# Recognizing a Helical Surface on a HEPN Domain

A site that mixes aromatic rings with charged groups poses a chemical problem: a partner must cover the nonpolar surface while replacing the hydrogen bonds that polar groups would otherwise make with water. Here that site spans helices and loops of a HEPN AbiU2-like domain-containing protein from Acinetobacter, and the partner is a 71-residue minibinder.

Target sequence: MQLTLEQRSNYMHAYLNNTLLCVYAYYTKLQDFAENFGQRSYEDGVLQKTLINTQLDHIYLRLANLADRDERVCSFPQLKEAVLETITDIELRNKIEESAQNLYSNHLEKLNKDVRNQYVAHIGHEFEGVWSLFKGDKYDLPQILTEVLDYYDLLTQKKNTFPTKFGSHNLEFDMRAKLFS

Starting binder: MLSYKQQKKLEAIKFLFFFFYDIIIFNSDDDPDYKIKKLKKVYDFVKKKYPDFSEELEKVYKKLVDKLKKQ

The predicted pose of the binder on its target:
Amino acid sequence: MQLTLEQRSNYMHAYLNNTLLCVYAYYTKLQDFAENFGQRSYEDGVLQKTLINTQLDHIYLRLANLADRDERVCSFPQLKEAVLETITDIELRNKIEESAQNLYSNHLEKLNKDVRNQYVAHIGHEFEGVWSLFKGDKYDLPQILTEVLDYYDLLTQKKNTFPTKFGSHNLEFDMRAKLFS
Amino acid sequence: MLSYKQQKKLEAIKFLFFFFYDIIIFNSDDDPDYKIKKLKKVYDFVKKKYPDFSEELEKVYKKLVDKLKKQ
């Protein structure tokens, strides 16, 4: 069955909400890692570094999936096409197309390629340091997140919030506000 | 909590901490001076890359050097 615009939007919202939670958990863990350096053995530090890198890889994978053109998945290309079917305002349609192209060409295309190379072709990969594959300045995660959320706001024509539960607790705050306040 | 500026600071600090552990893992030499020399190169690179956080990076760098000297 073909998904409705509302269904596609709701799935994307949930996906972004979970992605923002992953980002928040990542930075929170990184802050704790830095603060507890003095009490940490070398062995534990290596293990925690490995886990933090796994969190980051997952975040990049989730962001890369936003550019997935597969019609069977809920991604930005599919949501965009559904939104454009409902819009007759030429100026708004052009803004959506331009914003999509900018987001893809500036961020998601490079990210998608690099993520695929890391997971699919993991060939001859040598450790010259933690960041040999991604290089530390290659991705501005906070900037990418900002542009992703702004684009989703444009597609949905509203300023979205992302209230998130955490385990059995009801976190009464907007994850977007937590990350960009 | 986790403002944009705080996120960027954590990325800079992460870069430096993670290279520290890579130096430990992949440098089989026990010579602390050699490890500190490698860490200095990384610190200089990270400081150039994140100039807005030079004070915090220096504090982290000093902690890492102290840790290597105590080996």

All structures and binding outcomes here are computed predictions, not measurements. Each mutant is built from the incumbent, the best design so far, and compared with it.

## 1. Phe20Trp and Leu64Phe

This double mutant, altered in the binder's first and third helices, ranks worse. Both larger side chains keep their old target partners, Phe37 and Tyr42 for position 20 and Phe37 for position 64, while binder Tyr21 loses target Tyr42. Crowding is plausible, but neither mutation can be singled out.

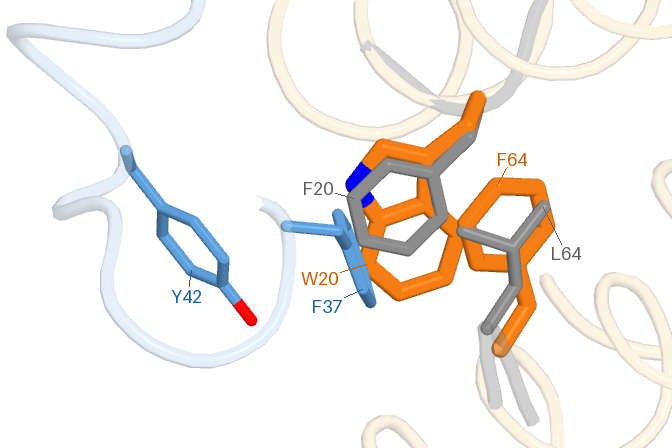
Phe20Trp and Leu64Phe beside target Phe37 and Tyr42, with old side chains gray, new ones orange and target residues blue. Each close-up shows one of several predicted models, with close polar atoms joined by dashes; a bond that most other predictions lack is treated as absent in the text.

## 2. Phe15Asn

Phe15Asn, in the first helix, ranks far worse. Phenylalanine rests against target Trp131, whereas the mutant cannot be placed reliably, leaving its contacts unknown. Asparagine's polarity or its weak tendency to form helices may be responsible.

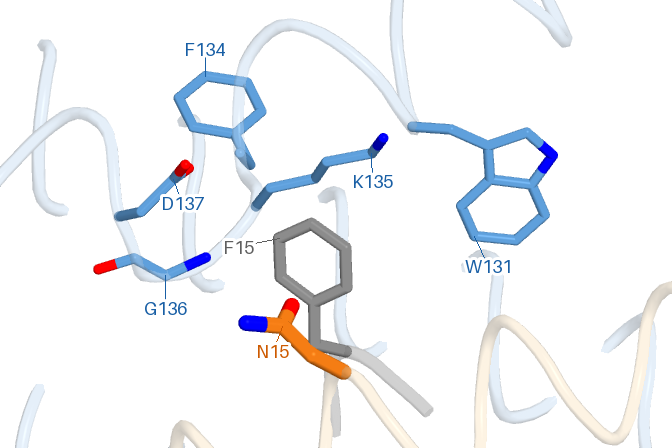
Phe15Asn near target Trp131, Phe134 and Asp137.

## 3. Leu10Lys

The Leu10Lys mutant ranks worse. In the first helix, leucine lies against target Tyr27, Leu30 and Gln31. Lysine keeps Tyr27 and hydrogen-bonds to Gln31 but gives up Leu30. An exposed hydrogen bond probably repays little of the lost nonpolar packing.

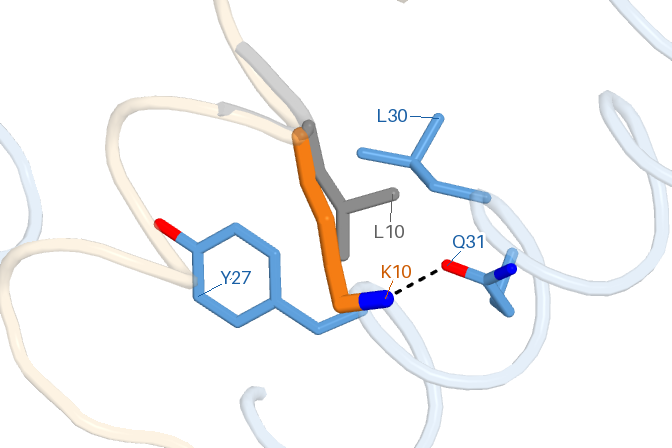
Leu10Lys with target Tyr27, Leu30 and Gln31.

## 4. Leu2Phe

Leu2Phe, in the N-terminal loop, ranks better and becomes the incumbent. Leucine touches target Tyr24 and Tyr27. Phenylalanine keeps both, reaches Thr28 and Gln31, and gains a main-chain hydrogen bond with the backbone of target Lys178. The broader ring appears to cover more surface and help anchor the loop.

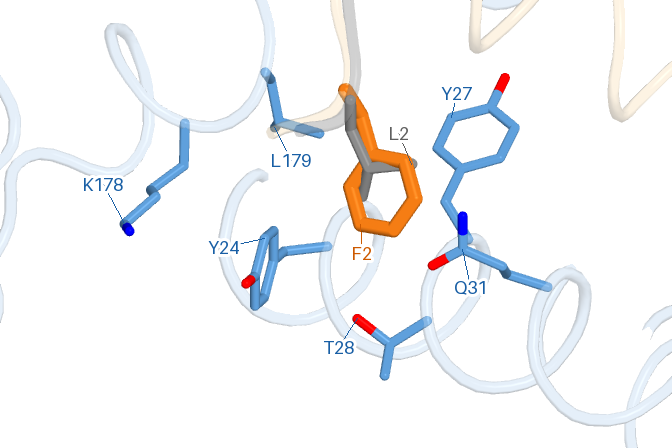
Leu2Phe among target Tyr24, Tyr27, Thr28, Gln31 and Lys178.

## 5. Phe26Asn

With Phe26Asn in the first helix, the design ranks about the same, and the incumbent stays. The ring contacts target Glu126 and Gly129, while asparagine only grazes Gly129. This packing seems dispensable, though a new hydrogen bond from binder Lys67 to the backbone of target Arg40 might compensate.

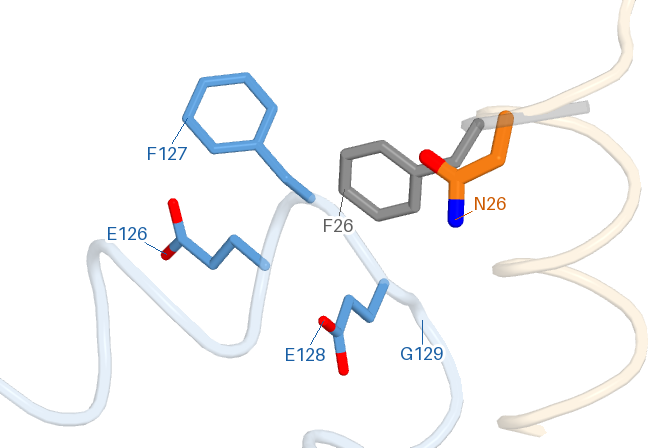
Phe26Asn beside target Glu126 and Gly129.

## 6. Gln7Met

Gln7Met ranks better and is carried forward. Early in the first helix, glutamine touches target Tyr27 and Pro142 and hydrogen-bonds to the Leu179 backbone. Methionine trades that bond for packing against Leu179 and Phe180, keeping the other two partners. A flexible nonpolar chain apparently suits these hydrophobic surroundings. Binder Phe2 also gains backbone hydrogen bonds to target Ser181, and binder Tyr4 reaches target Gln143.

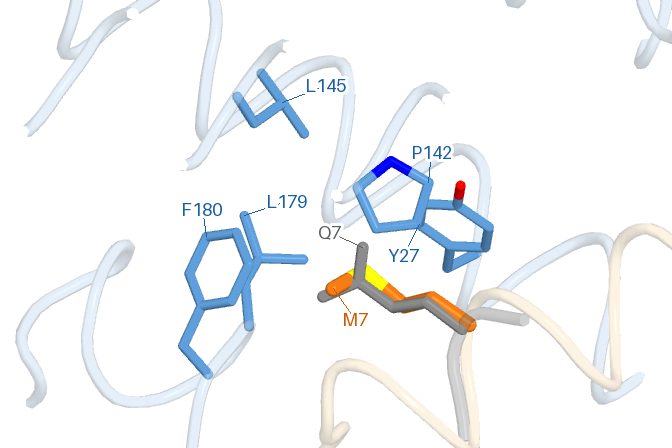
Gln7Met among target Tyr27, Pro142, Leu179 and Phe180.

## 7. Phe15Leu and Lys38Glu

Together these mutations, in the first and second helices, rank better, and both enter the incumbent. Phe15 has by now shifted onto target Leu133 and Asp137, and Lys38 just brushes target Glu128. Neither replacement holds a lasting contact, although binder Phe19 gains target Phe134.

The contacts do not clearly explain the gain or assign it to either mutation. Position 15 evidently needs no ring in this setting, and leucine, unlike asparagine, is nonpolar and favors helices.

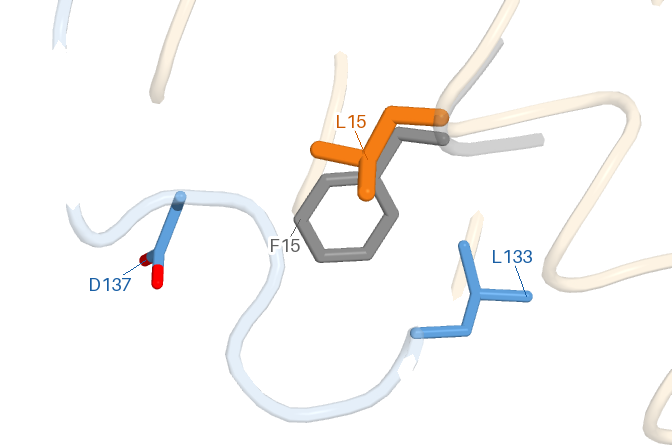
Phe15Leu near target Leu133 and Asp137.

## 8. Met1Gly

Met1Gly, at the binder's N-terminus, ranks worse. Methionine lies against target Lys178 and Ser181, whereas glycine only skims these and Tyr24. Binder Tyr4 also loses its packing against target Gln143. Removing the side chain probably loosens the whole loop.

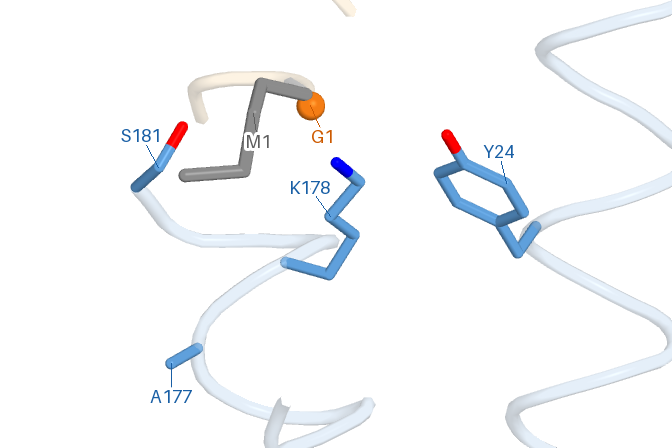
Met1Gly near target Tyr24, Lys178 and Ser181.

## 9. Tyr4Lys

A mutant carrying Tyr4Lys in the same loop ranks worse. Tyrosine covers target Pro142, Gln143 and Phe180 and hydrogen-bonds to Gln143. Lysine preserves the bond but packs only against Pro142, and binder Met1 and Lys8 also lose contacts. The ring's flat face seems to supply what a slender, charged chain cannot.

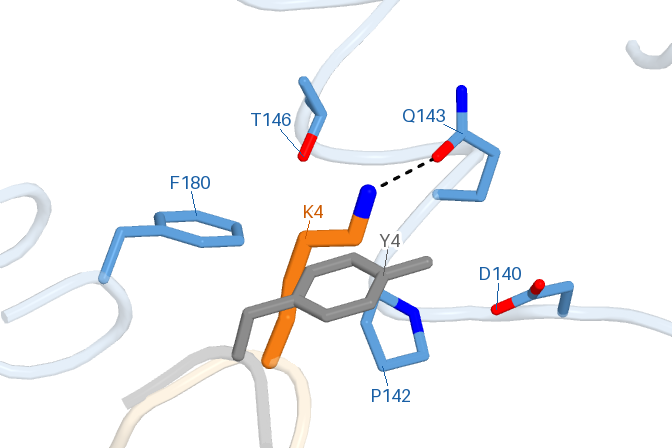
Tyr4Lys with target Pro142, Gln143 and Phe180.

## 10. Glu11Arg

Reversing a first-helix charge with Glu11Arg ranks far worse. Glutamate hydrogen-bonds to target Tyr26 and Tyr27. Arginine abandons both for the backbones of target Asp137 and Tyr139, and the salt bridge between binder Lys8 and target Asp140 disappears. The tyrosine hydroxyls likely need an acceptor, which arginine's side chain does not offer.

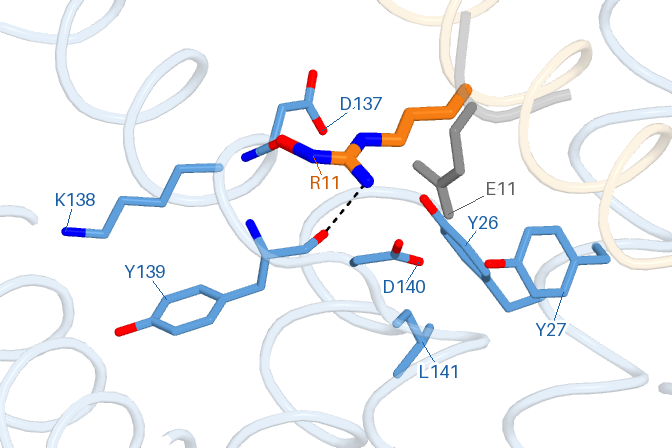
Glu11Arg with target Tyr26, Tyr27, Asp137 and Tyr139.

## 11. Lys14Arg

Lys14Arg, one helical turn along, ranks about the same and is not adopted. Both side chains hydrogen-bond to target Tyr26 and touch Leu30. Arginine adds packing against Tyr26 and a bond to the target's Lys135 backbone, without evident benefit. Either long, basic residue seems to serve.

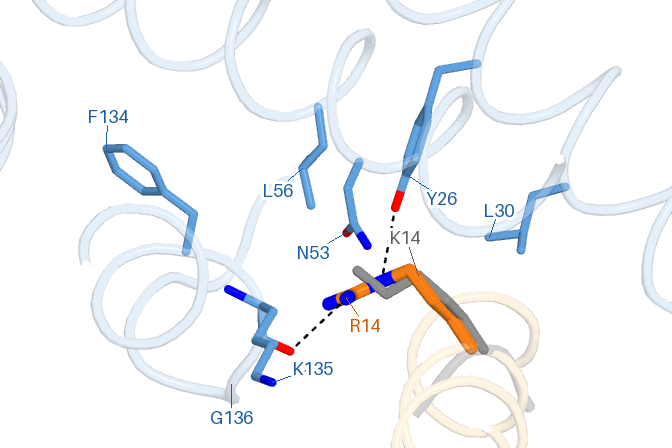
Lys14Arg near target Tyr26, Leu30 and Lys135.

## 12. Phe17Trp

The Phe17Trp mutant, altered midway along the first helix, ranks worse. Both rings contact target Phe33, Ala34 and Phe37, but with tryptophan, binder Phe18 loses Phe33 and binder Phe20 loses Phe37. The bulkier indole may push its neighbors off the surface.

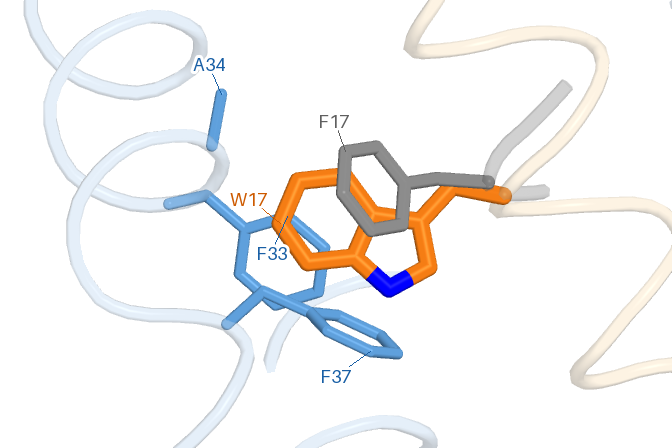
Phe17Trp against target Phe33, Ala34 and Phe37.

## 13. Glu11Phe

Glu11Phe ranks far worse. The ring settles against target Gly136 and Asp137, forfeiting glutamate's hydrogen bonds to Tyr26 and Tyr27. Since phenylalanine and arginine both lose these bonds, the missing carboxylate is a likelier explanation than added positive charge alone.

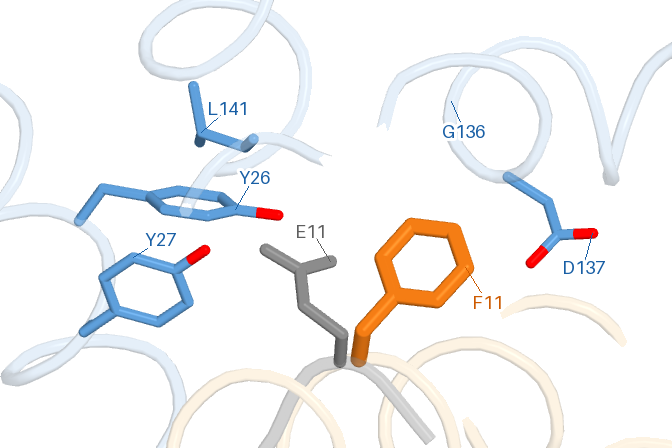
Glu11Phe with target Tyr26, Tyr27, Gly136 and Asp137.

## 14. Tyr21Trp

With Tyr21Trp in the first helix, the design ranks worse. Tyrosine fits against target Phe33, Tyr42, Gly45 and Val46. Tryptophan exchanges the Tyr42 packing for a hydrogen bond to that residue's backbone, while binder Phe18 loses target Phe33 and binder Phe19 loses target Phe134. The larger ring seems a poorer match in shape.

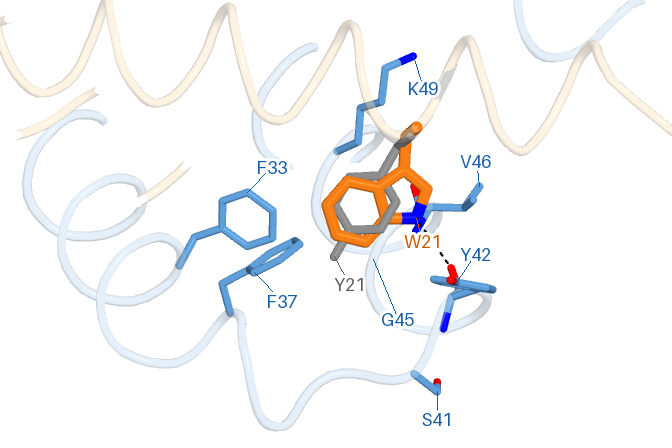
Tyr21Trp among target Phe33, Tyr42, Gly45 and Val46.

## 15. Tyr21Glu

Tyr21Glu also ranks worse. Of tyrosine's target partners, glutamate retains only Gly45, and it touches target Lys49 without forming a salt bridge. Taken with the tryptophan mutant, this suggests a largely nonpolar site suited to a single aromatic ring.

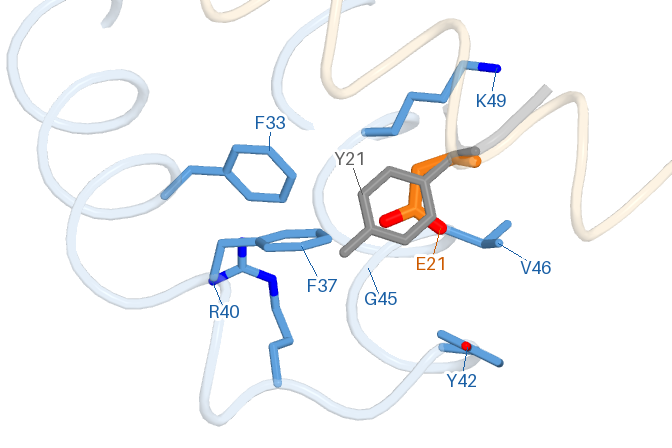
Tyr21Glu near target Phe33, Tyr42, Gly45, Val46 and Lys49.

## 16. Phe17Met and Phe45Tyr

This pair ranks about the same, leaving the incumbent in place. Met17 keeps the ring's contacts with target Phe33, Ala34 and Phe37. In the second helix, Phe45 has no stable partner, whereas Tyr45 touches and hydrogen-bonds to target Asp137. Methionine may fit where tryptophan crowds, but the two mutations could also offset each other.

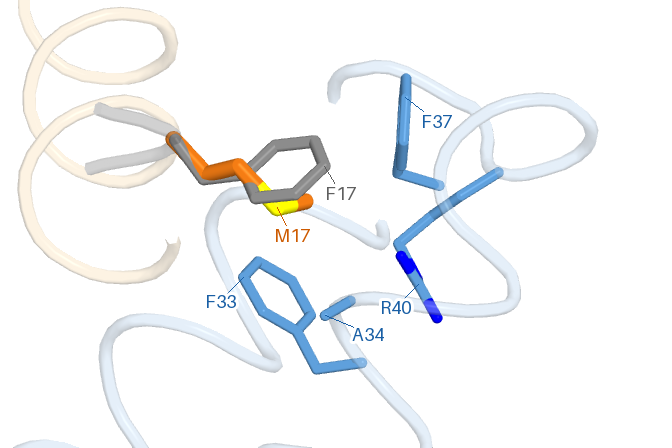
Phe17Met against target Phe33, Ala34 and Phe37.

## What the target wants from a binder

The best design overall is mutant 7, which combines Leu2Phe, Gln7Met, Phe15Leu and Lys38Glu. It ranks far better than the start, and its interface is predicted with confidence.

Final binder: MFSYKQMKKLEAIKLLFFFFYDIIIFNSDDDPDYKIKELKKVYDFVKKKYPDFSEELEKVYKKLVDKLKKQ

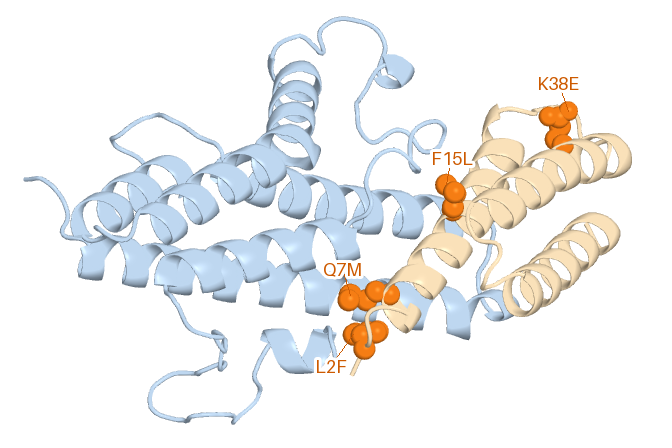
The final complex, with the target pale blue, the binder pale orange and side chains that differ from the start as orange spheres.

The predictions favor a binder that meets this site with its N-terminal loop and first helix. Binder Met1, Phe2, Tyr4, Met7 and Leu10 supply nonpolar cover around target Tyr27, Pro142 and the C-terminal residues. Position 11 calls for glutamate facing target Tyr26 and Tyr27, and position 14 for lysine or arginine. Farther along, binder Phe17, Phe18, Phe20 and Tyr21 cover the patch formed by target Phe33, Phe37 and Tyr42. Leu15 and Glu38 are favored as a pair, while position 26 needs no ring.

The models disfavor replacing Glu11 with arginine or phenylalanine, placing asparagine at 15, stripping the side chain from position 1, introducing charge at 4, 10 or 21, and enlarging 17 or 21 to tryptophan. A new side-chain hydrogen bond seldom appears to repay lost packing on this surface.